# Nanobody design against the tRNA(fMet)-specific endonuclease VapC

Target, bacterial VapC: MKYLLDTDHISCIQRRSRQDFQRLKSRMARYSSQDFALSIISFHEQTLGAHTFINRAKNNAEILKGYTLLREILQDFSKFPVLAFDEKALMIFERLQKKKVRIGTMDLKIASIALSRDLVLLTRNDQDFIKVPDLKMEDWISEV

Starting nanobody, numbered sequentially along the chain: EVQLVESGGGLVQAGGSLRLSCVASGINIRNHEIAWYRQPPGNERDWVATIYKDSISYADSVKGRFTVSRDNAKNTLYLQMNSLEPEDTATYYCWDMDGWIWGQGTLVTVSS

In silico complex, binder last:
């Protein structure tokens, strides 16, 4: 296990039909499926998005789309190992908060999981994650 | 158990044509994202083409020369390769991304 996918890389896989997905998939094809993991925090983020969509739905078609999205999130996250936000990640998260690392709370939790397991974070959000000390990161969507 | 078996490789002269097959078992290929990859001698695997349901995409290097098709009744994916060039020499693989399953490959050699 080498890589933790941030929510943006997971979303790229879910869309499947875009050019950036083909680039990401081609690079992933060089590895075993066991080399990749997802976090419970990204599951949390996507389910919040689906919940918000359902709550704002204005017609029956949007209601159906919202629950379809929620079901697809569950199915997609079943394809890879999903890492917990455990005590080791929590200790790192608290340490980073005490150092006043100023990024979004969910992003800091994702970074803490990656650090706790010595994983490379796959993300497009280098502007925020560069602020996390010792975090290894790569962007497989934008890089050639 | 999921299996992918490629066939149809061989020796062909530059400018020639060849048709590769990928026979799947244990899955319905219409419901899976299946891709063709190729590995030139001494190089890494390169993406060639992908099919998912009704959507097909090609690498720029093969666009207009290679065509993917599918026979759902035979659970078979095809790669029609036209206007072959020596740089197309490679072992060709099909890959089921959803199952993370590779075929054993079929060798294509294009002589000048």
């Amino acid at each position: 296990m080498k890589y933790l996918l941030d929510t943006d890389h997971i979303s790229c896989i879910q869309r499947r039909s875009r050019q950036d997905f083909q680039r990401l998939k081609s690079r992933m094809a060089r590895y075993s499926s066991q080399d990749f993991a997802l976090s419970i925090i990204s599951f949390h983020e996507q389910t919040l998005g689906a919940h918000t969509f359902i709550n704002r739905a204005k017609n029956n078609a949007e209601i159906l789309k919202g629950y379809t999205l929620l079901r697809e999130i569950l199915q997609d996250f079943s394809k890879f190992p999903v890492l917990a936000f455990d005590e080791k990640a929590l200790m790192i998260f608290e340490r980073l908060q005490k150092k006043k690392v100023r990024i979004g709370t969910m992003d800091l939790k994702i970074a803490s999981i990656a650090l706790s397991r010595d994983l490379v974070l796959l993300t497009r959000n280098d502007q925020d994650f560069i602020k996390v000390p010792d975090l290894k990161m790569e962007d497989w969507i934008s890089e050639v | 158990e999921v299996q992918l078996v490629e066939s149809g490789g061989g020796l062909v002269q530059a400018g020639g044509s060849l048709r590769l097959s990928c026979v799947a078992s244990g899955i319905n290929i219409r419901n899976h994202e299946i891709a063709w990859y190729r590995q030139p001698p001494g190089n890494e695997r390169d993406w060639v083409a992908t099919i998912y349901k009704d959507s097909i995409s090609y690498a720029d290097s093969v666009k207009g020369r290679f065509t993917v098709s599918r026979d759902n009744a035979k659970n078979t994916l095809y790669l029609q390769m036209n206007s072959l060039e020596p740089e197309d020499t490679a072992t060709y693989y099909c890959w089921d991304m959803d199952g993370w399953i590779w075929g054993q490959g079929t060798l294509v050699t294009v002589s000048s």

All structures and binding outcomes here came from computed predictions, and none was measured.

## The CDR2 and CDR3 contacts

The first design combined Thr50→Leu and Trp95→Ile, and against the starting nanobody, the initial template, it was computed to be negative for binding. Binder Thr50 in CDR2 had hydrogen-bonded to target Gln22 and Lys25, while Trp95 in CDR3 lay against target Lys25 and Ala29. Leucine has no hydroxyl and isoleucine covers less surface than tryptophan, so either could have mattered. The variant could not be placed reliably on the target.

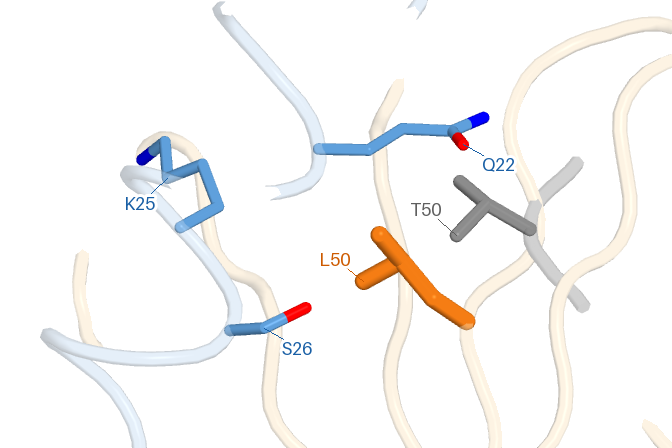
Thr50→Leu beside target Gln22, Lys25 and Ser26, with the old side chain gray, the new one orange and target residues blue. Only one of the repeated predictions is pictured each time, with dashes for its possible hydrogen bonds; the discussion ignores those that don't recur across predictions.

Judged against the template, Thr50→Ser with Asp98→Pro conferred diminished predicted binding. Serine kept a hydroxyl at position 50, but proline removed the CDR3 carboxylate that had formed salt bridges with target Arg16 and Lys79. That loss, or a constrained loop, was a plausible cause, although the binding arrangement was too uncertain to tell.

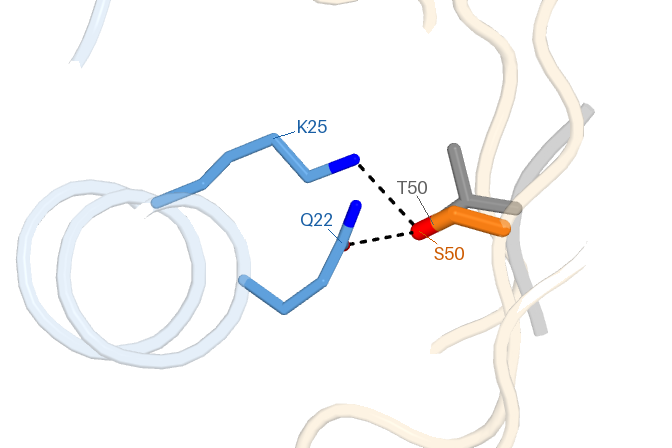
Thr50→Ser with target Gln22 and Lys25.

With Ser55→Asp and Ile56→Ala, the binder was predicted to grip the target about the same. Neither CDR2 position made a lasting contact before or after, which probably explained the tolerance. The template was kept.

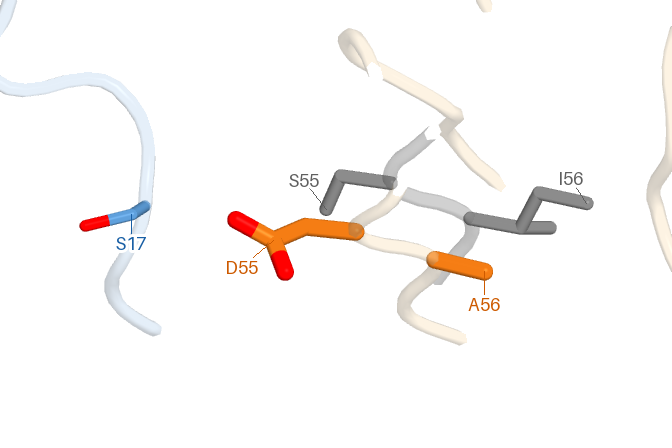
Ser55→Asp and Ile56→Ala with target Ser17.

Thr50→Glu with Tyr52→Asp was computed to be negative for binding. The changes replaced the hydrogen-bonding threonine and an aromatic ring that had rested on target Arg16. Acids might seem suited to nearby target Arg16 and Lys25, but no dependable complex emerged, suggesting that charge could not substitute for fit.

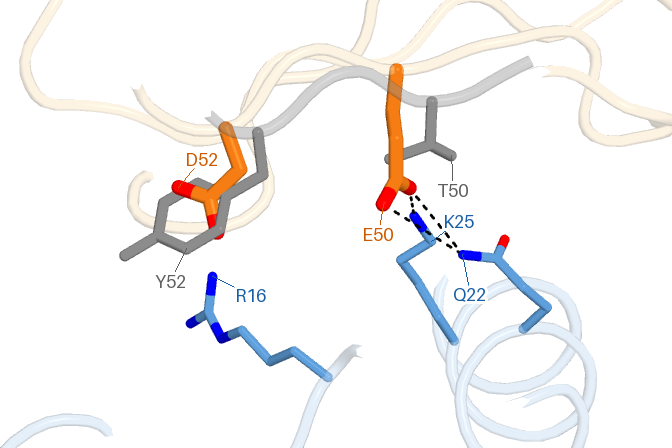
Thr50→Glu and Tyr52→Asp with target Arg16, Gln22 and Lys25.

Relative to the template, Tyr52→Arg with Trp100→Asp reduced predicted binding. Binder Trp100 in CDR3 had nestled against target Met28, Ser32, Ser33, Phe36 and Phe80 and hydrogen-bonded to the backbone of Tyr31. A small, charged aspartate would suit that partly hydrophobic patch poorly, and arginine at 52 could repel target Arg16. Both explanations were inferences, as the variant had no trustworthy placement.

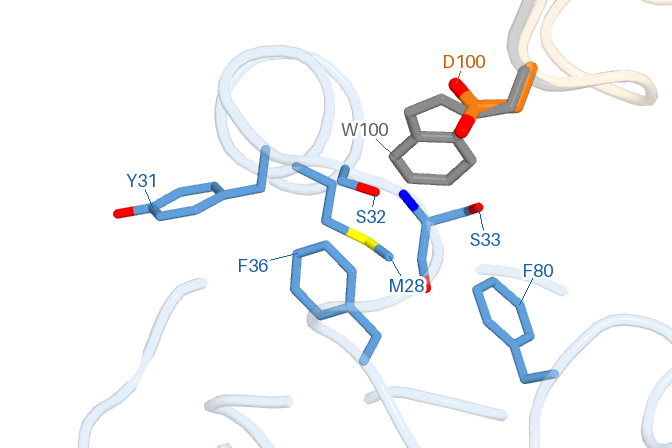
Trp100→Asp, laid onto the earlier design's pose, with target Met28, Tyr31, Ser32, Ser33, Phe36 and Phe80.

## The loop flanks and position 97

With Arg30→Glu and Ser57→Thr, the binder was predicted to grip the target far better. Binder Ser57 had only grazed target Gln22, whereas threonine, with its extra methyl group, packed against target Ser17 and Gln19. Binder position 30 in CDR1 made no stable contact in either form, though an acid may have suited this basic target surface at a distance.

The surrounding contacts shifted too. Binder Tyr37 gained a hydrogen bond to target Ser26, Trp47 reached target Gln19, and the Tyr52 backbone bonded to target Ser17. Binder Glu33 left target Phe21, while Thr50 and Trp95 lost their contacts with target Lys25. Neither change could be credited alone, and both were carried into the new template.

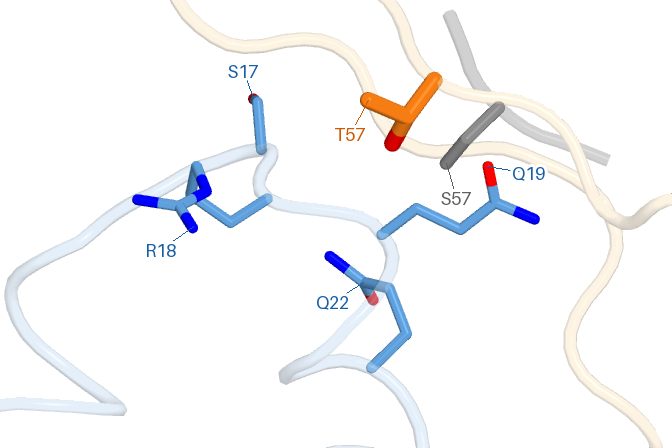
Ser57→Thr with target Ser17, Arg18, Gln19 and Gln22.

Computed against this template, Ile51→Pro with Tyr58→Phe was strongly negative for binding. Binder Ile51 had brushed target Ser17, and the Tyr58 backbone had hydrogen-bonded to target Gln19. Phenylalanine could in principle keep that bond, so distortion of the CDR2 strand by proline seemed the likelier cause. The variant's position on the target was unresolved.

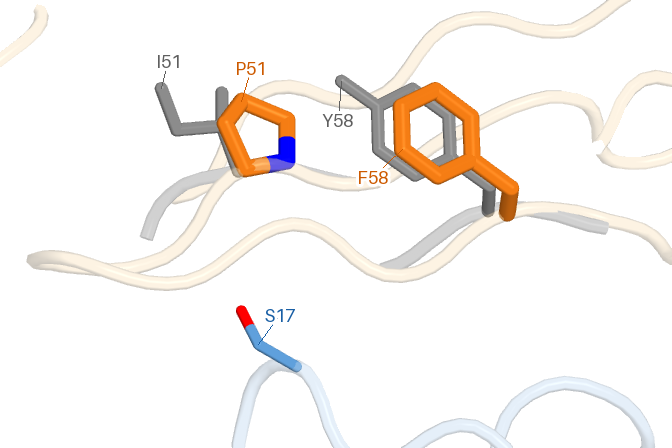
Tyr58→Phe and Ile51→Pro, laid onto the earlier design's pose, with target Ser17.

Judged against the template, Ile34→Met with Met97→Glu conferred improved predicted binding. Binder Met97 had leaned on target Ile13 and Lys25, and glutamate traded that packing for a salt bridge with target Lys79. Position 34 stayed off the interface, and binder Thr57 lost its packing on target Ser17. The new charge pair was the most visible explanation, though it was not tested alone. This design became the template.

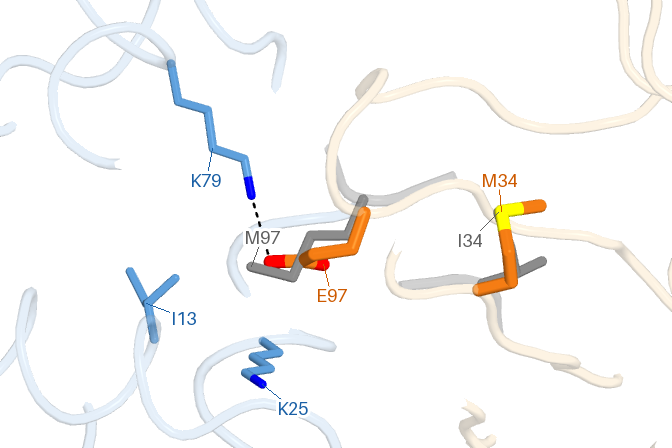
Met97→Glu and Ile34→Met with target Ile13, Lys25 and Lys79.

## The CDR1 asparagines and position 56

With Asn28→Ser and Ile56→Thr, the binder was expected to hold the target about as well as before. Position 28 had no persistent contact, and position 56 gave up only a glancing touch on target Ser17. Binder Thr50 also lost its hydrogen bond to target Gln22, apparently at little cost. Neither change was kept.

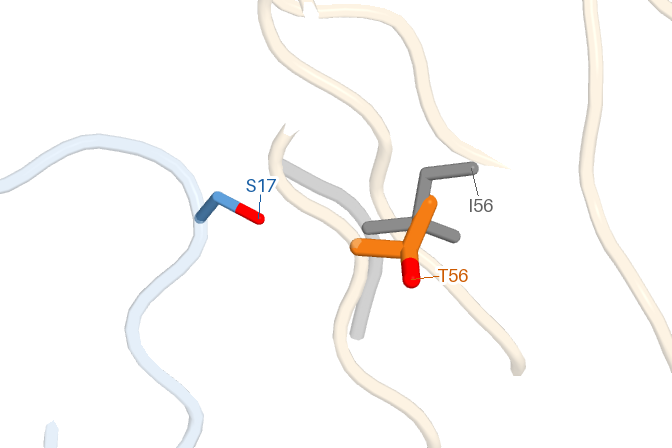
Ile56→Thr with target Ser17.

Asn31→Thr with Ile56→Thr was computed to be strongly negative for binding. Binder position 31 made no sustained contact as either residue, and position 56 again withdrew from target Ser17. Elsewhere, binder Tyr37 lost its hydrogen bond to target Ser26, and Thr50 lost both target Ser17 and Gln22. Since Ile56→Thr had just been tolerated, suspicion fell on position 31.

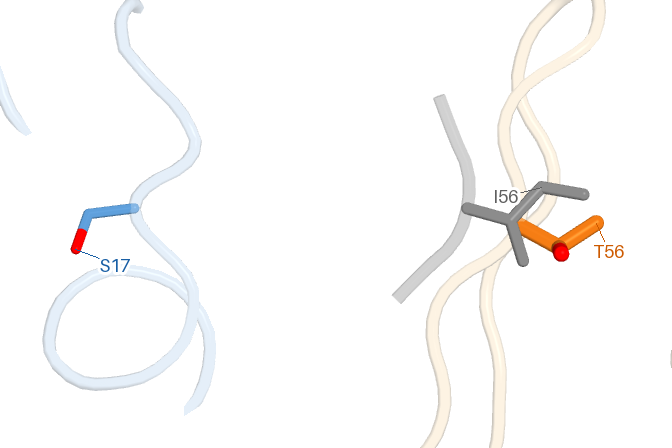
Ile56→Thr, as paired with Asn31→Thr, near target Ser17.

Compared with the template, Asn28→Ser with Asn31→Thr greatly diminished predicted binding. Neither position engaged the target, yet binder Glu33 lost its packing on target Arg16, Tyr37 its bond to Ser26, and Trp47 its contact with Gln19. Binder Glu97 gained packing on target Lys25.

Asn31→Thr was common to both large losses, while its partners had been harmless together. Direct contacts did not explain this, but Asn31 may have supported the shape of CDR1.

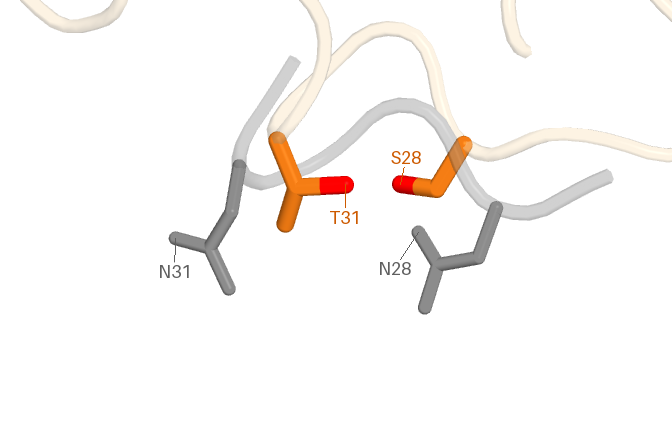
Asn28→Ser and Asn31→Thr, with no target residue close enough to be drawn.

## Around target Arg16 and Ser17

With Glu33→Ala and Ser55→Asp, the binder was predicted to grip far worse. Binder Glu33 in CDR1 had formed salt bridges with target Arg16 and Lys25, whereas alanine scarcely reached Arg16. Position 55 lost a backbone hydrogen bond to target Ser17, and binder Tyr37, Trp47 and Thr50 lost contacts with target Ser26, Gln19 and Ser17, respectively. New packing on target Ala29 and Lys25 did not compensate. The missing salt bridges were the likely cause, though Ser55→Asp had been tolerated only in a template where position 55 was free.

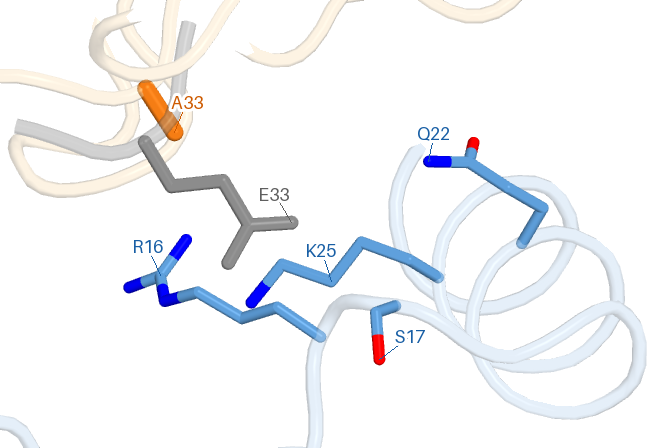
Glu33→Ala with target Arg16, Ser17, Gln22 and Lys25.

The calculation for Glu33→Arg with Tyr52→Phe was strongly negative for binding. Phenylalanine kept the ring that had rested on target Arg16, but arginine put a positive charge where an acid had paired with target Arg16 and Lys25. Repulsion was a reasonable inference, although no credible complex was available to show it.

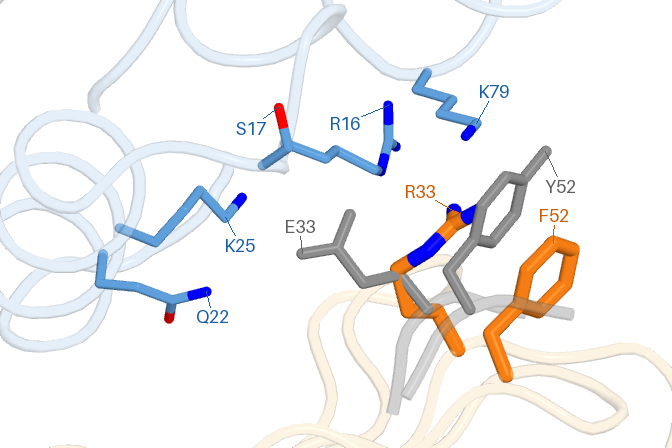
Glu33→Arg and Tyr52→Phe with target Arg16, Ser17, Gln22, Lys25 and Lys79.

Judged against the template, Tyr52→Ser with Thr57→Val conferred much weaker predicted binding. Serine no longer reached target Arg16, and valine lost threonine's light touch on target Ser17 and Gln19. Binder Glu33 stopped packing on Arg16, Tyr37 lost its bond to target Ser26, and Thr50 left Ser17, although Glu97 gained a salt bridge with target Lys25. The tyrosine ring may have helped seat its neighbors.

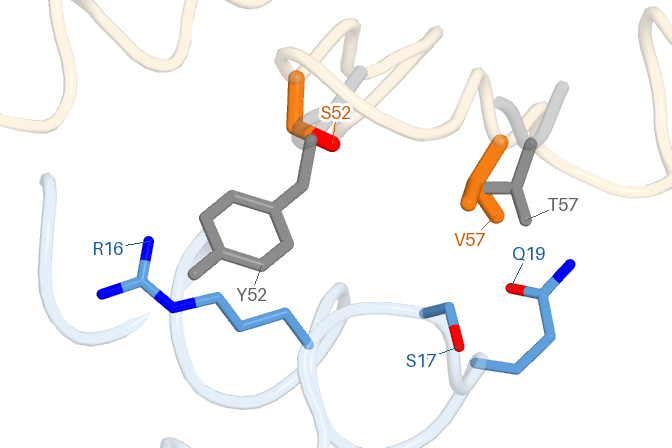
Thr57→Val and Tyr52→Ser with target Arg16, Ser17 and Gln19.

With Tyr52→Gln and Tyr58→Gln, the binder was modelled as gripping far worse. Flexible amides replaced one ring lying on target Arg16 and another at a position that skimmed target Gln19. Loss of flat packing surface may have been responsible, but the new contacts could not be established.

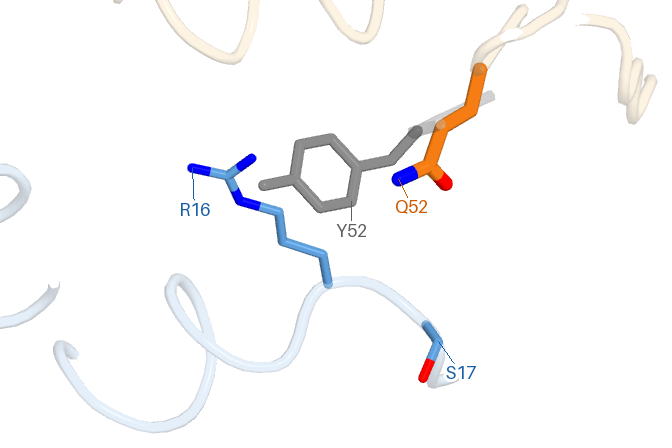
Tyr52→Gln with target Arg16 and Ser17.

Computed against the template, Tyr52→Glu with Asp98→Phe was strongly negative for binding. The template had offered target Arg16 a ring from position 52 and a salt bridge from position 98, and these changes swapped the two chemistries. No convincing bound structure resulted, suggesting that their placement mattered.

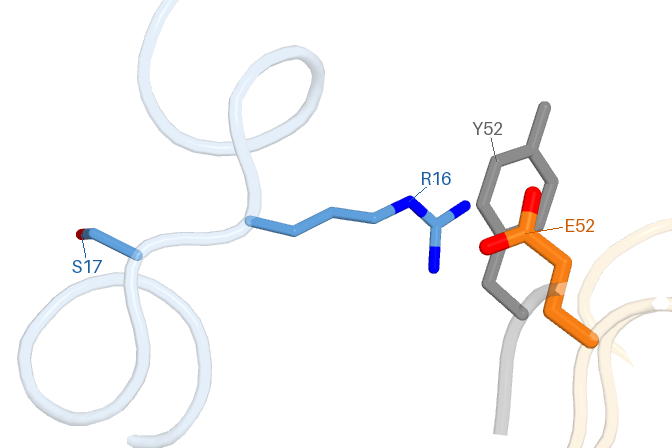
Tyr52→Glu with target Arg16 and Ser17.

## The interface as a whole

The best design carried Arg30→Glu, Ile34→Met, Ser57→Thr and Met97→Glu. It had a confidently modelled interface and was predicted to bind far better than the starting nanobody.

Final sequence: EVQLVESGGGLVQAGGSLRLSCVASGINIENHEMAWYRQPPGNERDWVATIYKDSITYADSVKGRFTVSRDNAKNTLYLQMNSLEPEDTATYYCWDEDGWIWGQGTLVTVSS

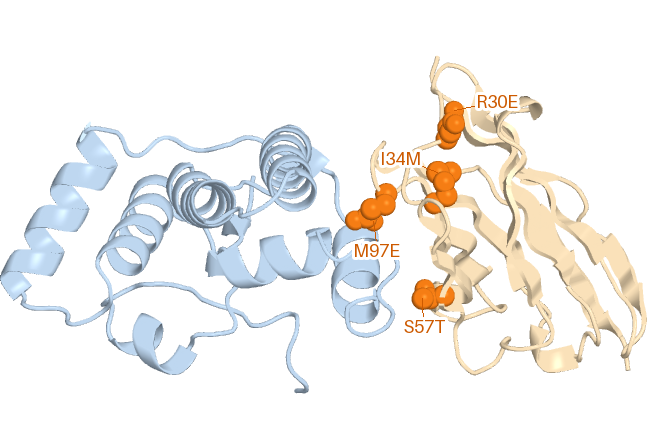
The whole final complex, with the target pale blue, the binder pale orange and side chains that differ from the start as orange spheres.

The predictions favored acids placed against the target's basic residues: binder Glu33 with target Arg16 and Lys25, Asp98 with Arg16, and Glu97 with Lys79. Framework Glu44, never varied, paired with target Arg30.

Aromatic residues supplied much of the packing. Binder Tyr52 lay on target Arg16, Trp100 covered the patch around target Met28, Phe36 and Phe80, and Trp95 and Trp102 met target Ala29. Framework Tyr37 and Trp47 both packed and hydrogen-bonded, at target Ser26 and Gln22 respectively. Small hydroxyl-bearing residues, binder Thr50, Ser55 and Thr57, lined the target's Ser17 to Gln22 stretch.

Because the changes came in pairs, individual preferences remained inferences. The predictions favored keeping Asn31 despite its lack of contacts and retaining tyrosine at 52, while positions 28 and 56 appeared more tolerant. They argued against removing the acids at 33 and 98, introducing proline at 51 or 98, and adding charge at the expense of Thr50, Tyr52 or Trp100.